# Nanobody design against a VRR-NUC domain-containing protein

The target was a VRR-NUC domain-containing protein: MALPGGKAISTVRINMAEPIIRESKVEKRCCEYAQGRGWWVSKFTAPGKKAVPDRVLIRGGIVLFIEFKRPGEEPTAQQYHRHKEMRKAGANVTWVDNFADFKNYIIAFE

Starting nanobody, numbered sequentially along the chain: QVQLQESGGGLVQAGGSLRLSCAASGNLVSRGNMGWYRQAPGKEREFVAAINTDDRTNYADSVKGRFTISRDNAKNTVYLQMNSLKPEDTAVYYCASLRDDYWGQGTQVTVSS

The two are predicted to dock like this:
Amino acid sequence: MALPGGKAISTVRINMAEPIIRESKVEKRCCEYAQGRGWWVSKFTAPGKKAVPDRVLIRGGIVLFIEFKRPGEEPTAQQYHRHKEMRKAGANVTWVDNFADFKNYIIAFE
Amino acid sequence: QVQLQESGGGLVQAGGSLRLSCAASGNLVSRGNMGWYRQAPGKEREFVAAINTDDRTNYADSVKGRFTISRDNAKNTVYLQMNSLKPEDTAVYYCASLRDDYWGQGTQVTVSS
Repeated sequence: MALPGGKAISTVRINMAEPIIRESKVEKRCCEYAQGRGWWVSKFTAPGKKAVPDRVLIRGGIVLFIEFKRPGEEPTAQQYHRHKEMRKAGANVTWVDNFADFKNYIIAFE
Repeated sequence: QVQLQESGGGLVQAGGSLRLSCAASGNLVSRGNMGWYRQAPGKEREFVAAINTDDRTNYADSVKGRFTISRDNAKNTVYLQMNSLKPEDTAVYYCASLRDDYWGQGTQVTVSS
């Protein structure tokens, strides 16, 4: 979910001495939260198509596709392109790098 | 090129009302879920209200009963009617097209006690 002014580059340029939050940890927390709210959650793959979002979430006839990033990271150019393609086809697609933005996104569809 | 434009913000006394408008380009309002979010200085952005394409609505607990989201598909516009305003409602309010991931520039709402 993007806002005017973008997201700050926090610790994206990481040296080995600094802690980083793993993408899988953000993803796990978000998926568990959504499951607890009644969303059906699964990994999403599309054979023959690269850079698709990581997860599909389904609830009440609503389908969401979500890309998970480490805090401060943005989607790659290929991911942005794929997301735009999917949105053009009618999909609800976003990306998040933190739990608060994830919550704010999914509640808007409940 | 601006896809969403908020208006209607301003200064209002506590207990007062404001109506925010979000004018959208194309058919953004009719083809996907629309939402209002807000951000106060020094705080995280928070969800306020959303309306889906079949007019089901959802609200943050802090605004239920006071705020009403609506839309006019013919005018391609979304509204937020804000009643019984409190100083804690002071924030920049953003309109969002959640399907297309577009955001407006925001409109300031200031509620004085």

All structures and outcomes here came from computational prediction, and none was measured in an assay.

Mutant 1. The starting nanobody received Asn33 to Lys in CDR1, Asn58 to His in CDR2, and Leu98 to Phe and Asp101 to Thr in CDR3. It had no reliable docked position, so the old residues had no assignable contacts. Predicted binding was reduced. The mutant also failed to dock convincingly, leaving no contacts to explain the difference.

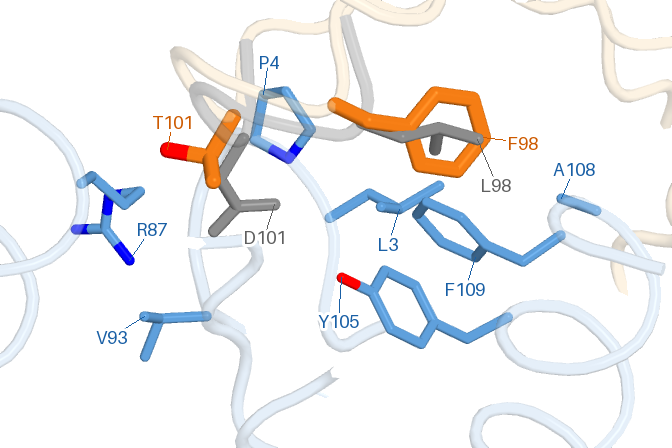
Leu98 to Phe and Asp101 to Thr with target Arg87, Tyr105 and Phe109, showing old side chains in gray, new ones in orange and target residues in blue. Here and below, any dashes link polar atoms that lie close in one sampled model; some don't hold up in repeat predictions, and the text doesn't count them.

Mutant 2. Again from the start, Arg56 went to Lys, Asn58 to Ser and Asp101 to Glu, all at positions without known partners. This was a poorer predicted binder. The mutations preserved each residue's charge, and the placement remained too uncertain to interpret.

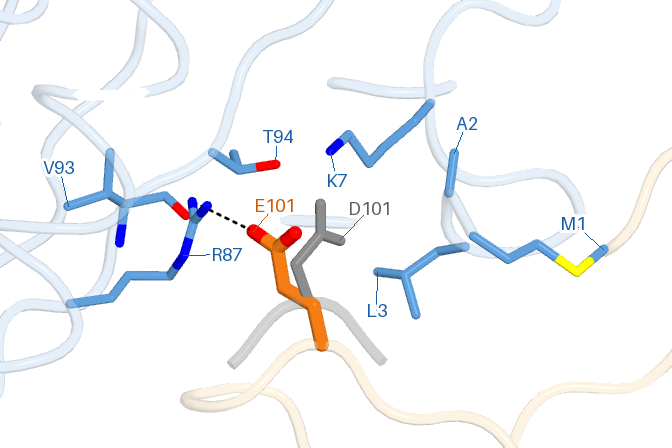
Asp101 to Glu with target Arg87, Val93 and Thr94.

Mutant 3. The starting design, with its contacts still undefined, took Asn33 to Thr, Asn58 to Arg and Asp101 to Phe. Predicted affinity rose, making this the best design so far. A defined interface appeared: Thr33 lay against target Phe109, Arg58 rested on target Glu110 and hydrogen-bonded to its backbone, and Phe101 met target Arg87 and Thr94. A nonpolar ring plausibly suited the carbon-rich parts of those last two residues, although all three mutations could have contributed.

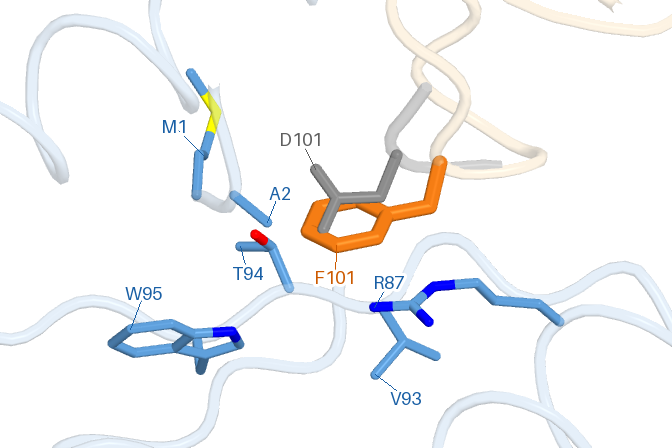
Asp101 to Phe with target Arg87, Thr94 and Trp95.

Mutant 4. Mutant 3 was altered by Thr33 to Leu, Arg58 to Gly and Leu98 to Trp. Thr33 and Leu98 had both touched target Phe109, while Arg58 had held target Glu110. Predicted affinity fell sharply, and the docking became unreliable. Two larger side chains may have crowded Phe109, and glycine had no side chain to reach Glu110.

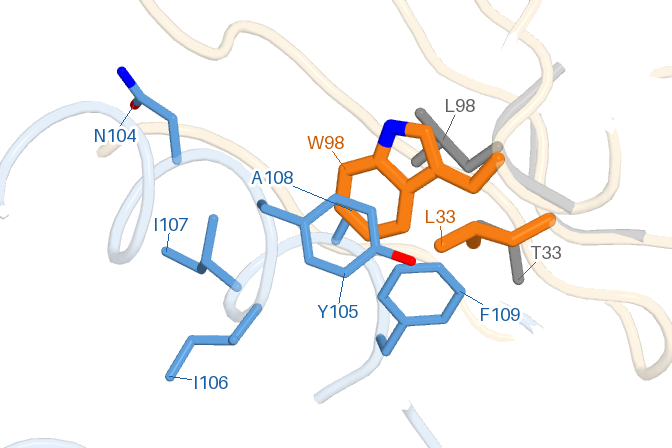
Leu98 to Trp and Thr33 to Leu, overlaid on the earlier pose, with target Tyr105, Ala108 and Phe109.

Mutant 5. Thr33 to Ile and Leu98 to Ala changed the same pair beside target Phe109, and Asp100 to Gly replaced a residue with no consistent partner. The mutant underperformed mutant 3 in silico, with no dependable placement. Alanine probably covered less of the target's ring, while isoleucine added bulk and removed a hydroxyl.

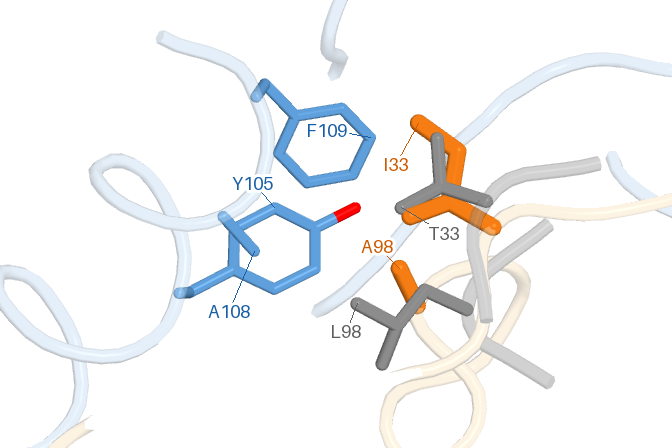
Leu98 to Ala and Thr33 to Ile with target Tyr105, Ala108 and Phe109.

Mutant 6. Thr33 to Val, Arg58 to Leu and Phe101 to Pro altered the contacts with target Phe109, Glu110 and the Arg87/Thr94 patch, respectively. Arg99 to His replaced a residue that grazed target Arg87 and the loop from Gly90 to Asn92. Predicted binding was greatly reduced, and no clear binding mode survived. Leucine's side chain could not donate a hydrogen bond, and proline may have distorted CDR3.

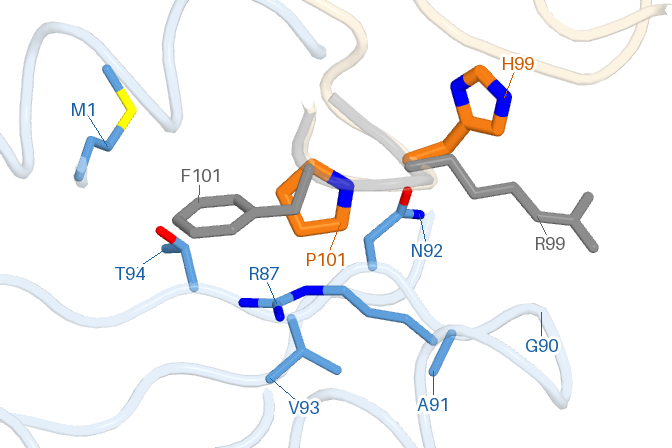
Phe101 to Pro and Arg99 to His, overlaid on the earlier pose, with target Arg87, Gly90 and Asn92.

Mutant 7. The mutations were Arg58 to Glu, Asp100 to Gly and Phe101 to Asp. Arg58 had bonded to target Glu110, Phe101 had covered target Arg87 and Thr94, and Asp100 had no regular contact. The result was a much poorer predicted binder whose position was uncertain. Glu58 may have been repelled by acidic Glu110, and an acid at 101 apparently could not replace nonpolar packing, even near an arginine.

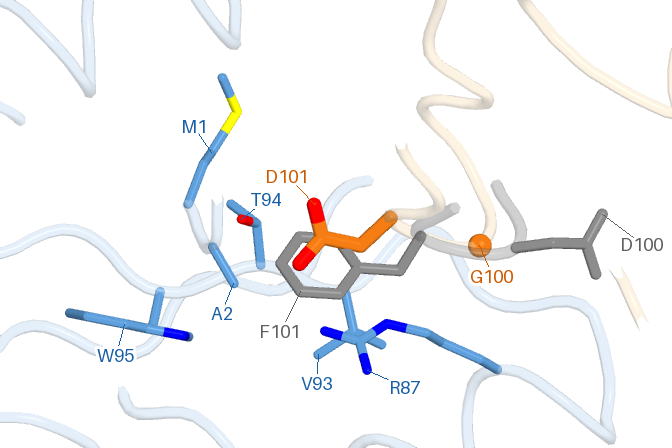
Phe101 to Asp and Asp100 to Gly, overlaid on the earlier pose, with target Arg87 and Thr94.

Mutant 8. Ala50 to Met and Asn52 to Val in CDR2 accompanied Phe101 to Gln. Ala50 had sat against target Ala108, Asn52 had brushed target Ala108 to Glu110, and Phe101 had lain on target Arg87 and Thr94. Predicted affinity dropped steeply, and the model lost its defined interface. A close alanine-to-alanine contact probably left little room for methionine, though the other mutations may have mattered as much.

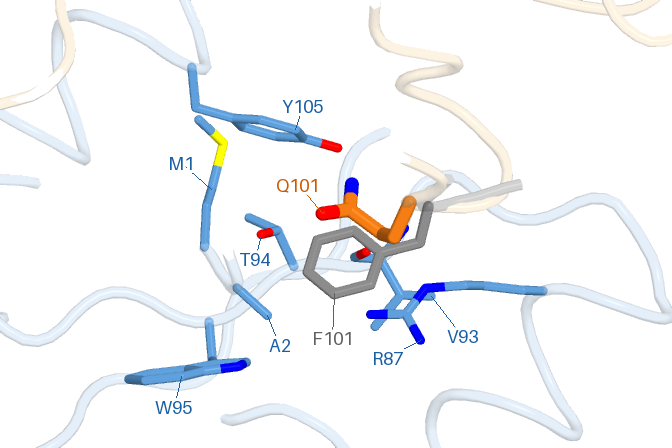
Phe101 to Gln, overlaid on the earlier pose, with target Arg87, Thr94 and Trp95.

Mutant 9. Thr33 to Trp, Ala50 to Glu, Arg58 to Trp and Leu98 to Val changed four residues that touched target Ala108, Phe109 or Glu110. This mutant badly underperformed mutant 3 in silico and could not be placed reliably. Two bulky rings and a potentially buried charge were probably hard to fit around the end of the target's last helix.

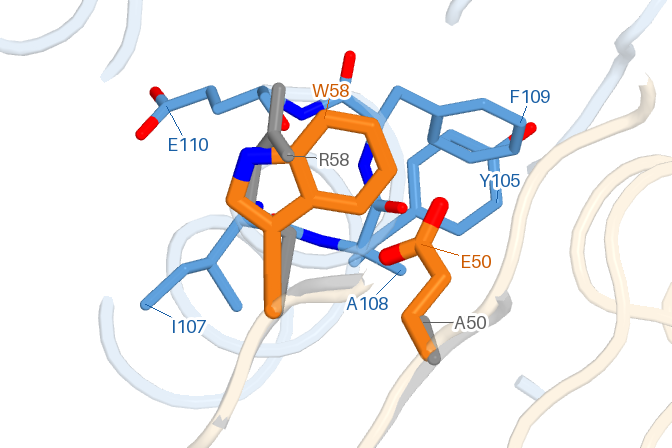
Arg58 to Trp and Ala50 to Glu, overlaid on the earlier pose, with target Ala108, Phe109 and Glu110.

Mutant 10. This combined Thr33 to Lys, Asn52 to Arg, Asp100 to Gln and Phe101 to Glu. Thr33 and Asn52 had faced the area around target Phe109, Phe101 had touched target Arg87 and Thr94, and Asp100 had no fixed partner. Predicted binding was strongly reduced, with no trustworthy docking. Long, charged side chains likely suited the packing sites at 33 and 101 poorly.

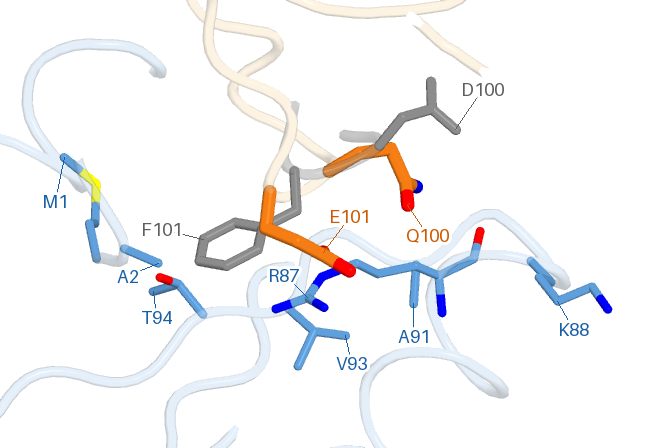
Phe101 to Glu and Asp100 to Gln, overlaid on the earlier pose, with target Arg87, Lys88 and Thr94.

Mutant 11. Still working from mutant 3, the mutations were Arg56 to Lys, Thr57 to Glu and Tyr102 to Trp. None of the old residues had touched the target consistently. Predicted binding improved, and this became the best design so far. Trp102 reached target Pro4, Lys56 lightly touched target Glu110, and Glu57 made no lasting contact. Aromatic rings pack well against proline, which offered one possible explanation, but that mutation was not tested alone.

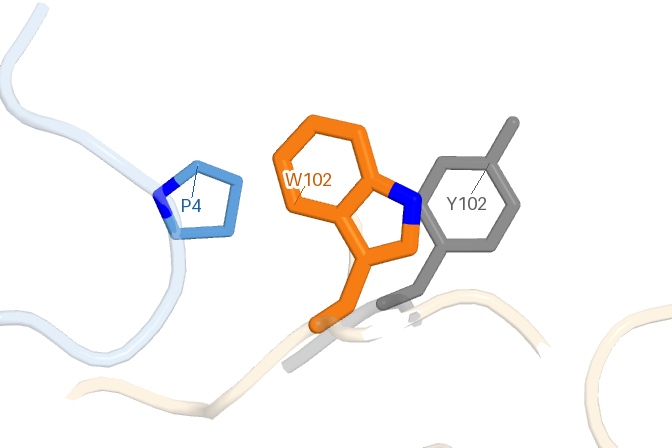
Tyr102 to Trp with target Pro4.

Mutant 12. Mutant 11 received Arg99 to Gly, Phe101 to Tyr and Trp102 to Leu. Arg99 had skimmed target Arg87, Lys88 and the following loop, Phe101 had touched target Arg87, Thr94 and Trp95, and Trp102 had met target Pro4. Predicted affinity fell. The nanobody shifted, with the Gly99 backbone hydrogen-bonding to target Arg87, Tyr101 lying on target Trp95 and Val96, and Leu102 lacking a stable partner. The new contacts apparently did not make up for those lost.

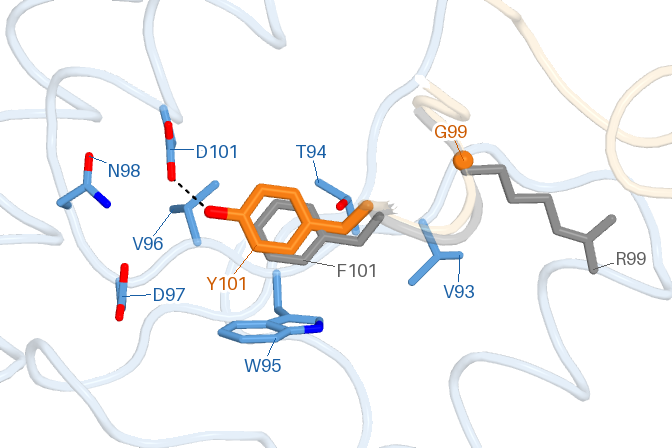
Phe101 to Tyr and Arg99 to Gly, with the old binder overlaid on the new pose, beside target Thr94, Trp95 and Val96.

Mutant 13. Arg58 to Leu, Asp100 to Thr and Phe101 to Tyr were made in mutant 11. There, Arg58 had touched target Phe109 and bonded to Glu110, Asp100 had grazed target Arg87, and Phe101 had covered target Arg87, Thr94 and Trp95. The mutant was a far poorer predicted binder, without a settled position. Tyr101 had been compatible with docking in mutant 12, so the lost hydrogen bond at 58 was a plausible contributor.

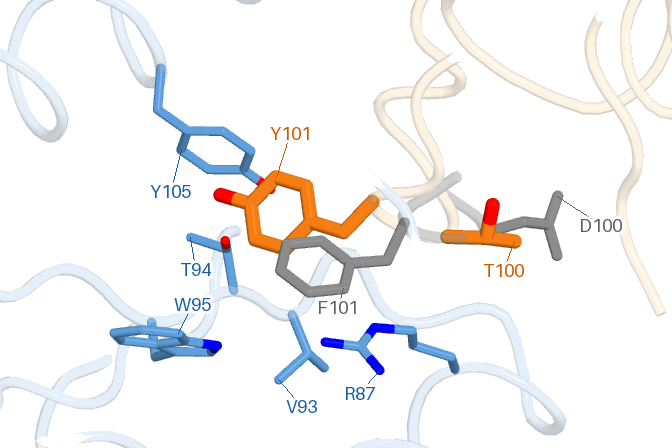
Phe101 to Tyr and Asp100 to Thr, overlaid on the earlier pose, with target Arg87, Thr94 and Trp95.

Mutant 14. The mutations were Arg58 to Phe, Leu98 to Val, Arg99 to Ser and Phe101 to Tyr. The first two old residues had shared target Phe109, with Arg58 also holding Glu110, and the other two had bordered target Arg87. Predicted affinity fell a long way, and the docking was again ambiguous. Phe58 offered no side-chain donor, and the shorter Val98 may have left a gap beside the target's ring.

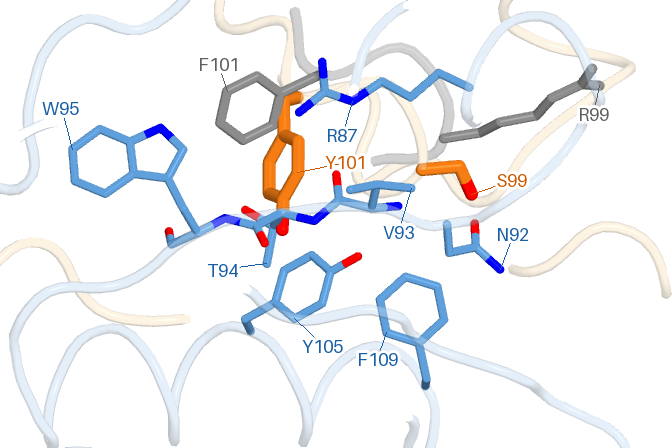
Phe101 to Tyr and Arg99 to Ser, overlaid on the earlier pose, with target Arg87, Asn92 and Thr94.

Mutant 15. Thr33 to Ile, Phe101 to Gly and Trp102 to Tyr changed the partners of target Phe109, the Arg87/Thr94/Trp95 patch and Pro4, respectively. Compared with mutant 11, predicted binding was severely reduced, and no convincing interface formed. Glycine removed all side-chain packing at 101 and may have loosened CDR3, while Ile33 had already appeared in one poorly docked mutant.

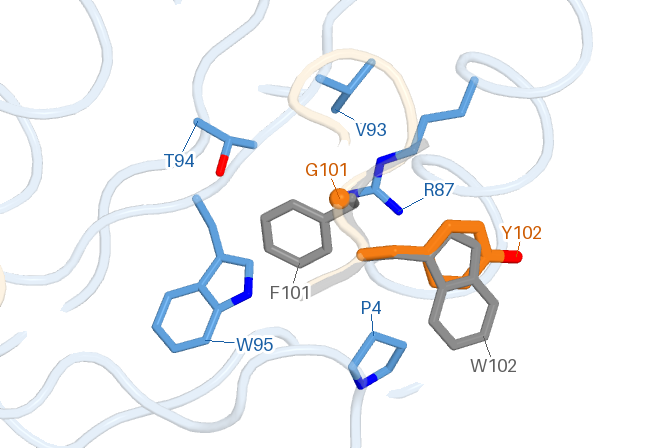
Phe101 to Gly and Trp102 to Tyr, overlaid on the earlier pose, with target Pro4, Arg87 and Trp95.

Mutant 16. Mutant 11 took Lys56 to Arg, Arg58 to Asn, Phe101 to Leu and Trp102 to Tyr. Lys56 had brushed target Glu110, Arg58 had contacted target Phe109 and Glu110, Phe101 had covered target Arg87, Thr94 and Trp95, and Trp102 had rested on target Pro4. The mutant outperformed its parent by a wide margin in silico and was kept. In a shifted pose, Arg56 hydrogen-bonded to the backbone of target Phe109 and Glu110, and Asn58 to that of target Ala108 and Glu110. Leu101 still packed against target Arg87, while Tyr102 only grazed Pro4. Backbone carbonyls at a helix end lack partners within the helix, so the added hydrogen bonds may have outweighed the lost aromatic contacts.

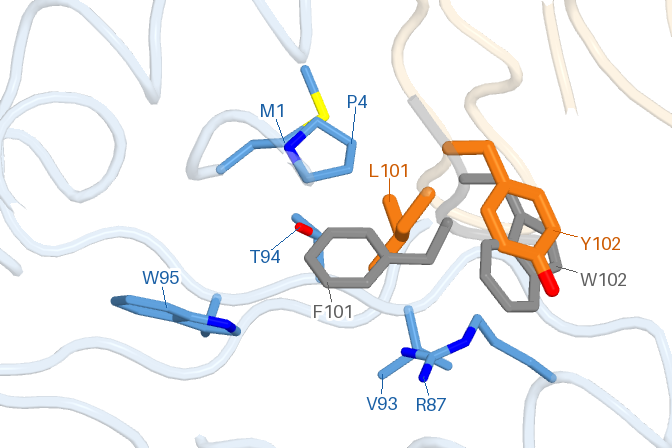
Phe101 to Leu and Trp102 to Tyr with target Pro4, Arg87 and Thr94.

The best design overall was mutant 16: QVQLQESGGGLVQAGGSLRLSCAASGNLVSRGTMGWYRQAPGKEREFVAAINTDDRENYADSVKGRFTISRDNAKNTVYLQMNSLKPEDTAVYYCASLRDLYWGQGTQVTVSS

It was a far better predicted binder than the start, with a confidently modelled interface. Positions 56, 58 and 102 had returned to their original residues, leaving only Asn33 to Thr, Thr57 to Glu and Asp101 to Leu. Arg56 and Asn58 had therefore been insufficient for docking on their own.

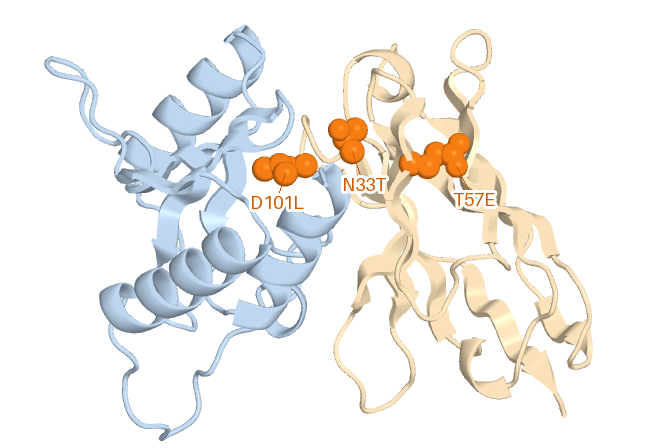
The final complex, with the target in pale blue, the nanobody in pale orange and side chains that differ from the start as orange spheres.

The predictions favored a binder that gripped the target's last helix and chain end. On the nanobody, Thr33 and Leu98 packed against target Phe109, a small Ala50 met target Ala108, and polar Asn52, Arg56 and Asn58 bonded to the backbone from Ala108 to Glu110. The unchanged framework also contributed: Tyr37, Arg45 and Phe47 hydrogen-bonded to target Asn104, Phe47 covered target Ile107 and Ala108, and Trp103 engaged target Ala2 to Pro4. In CDR3, Arg99 touched target Gly90, and position 101 did best with a nonpolar Leu or Phe against target Arg87.

Because mutations always came in groups, the preferences at individual positions remained inferences. Within that limit, the predictions favored keeping Thr33, Ala50 and Leu98, with Asn or Arg at 58. They argued against bulky or charged replacements around target Ala108 and Phe109, against hydrophobic or acidic residues or glycine at 58, and against acids, small polar residues, glutamine, glycine or proline at 101.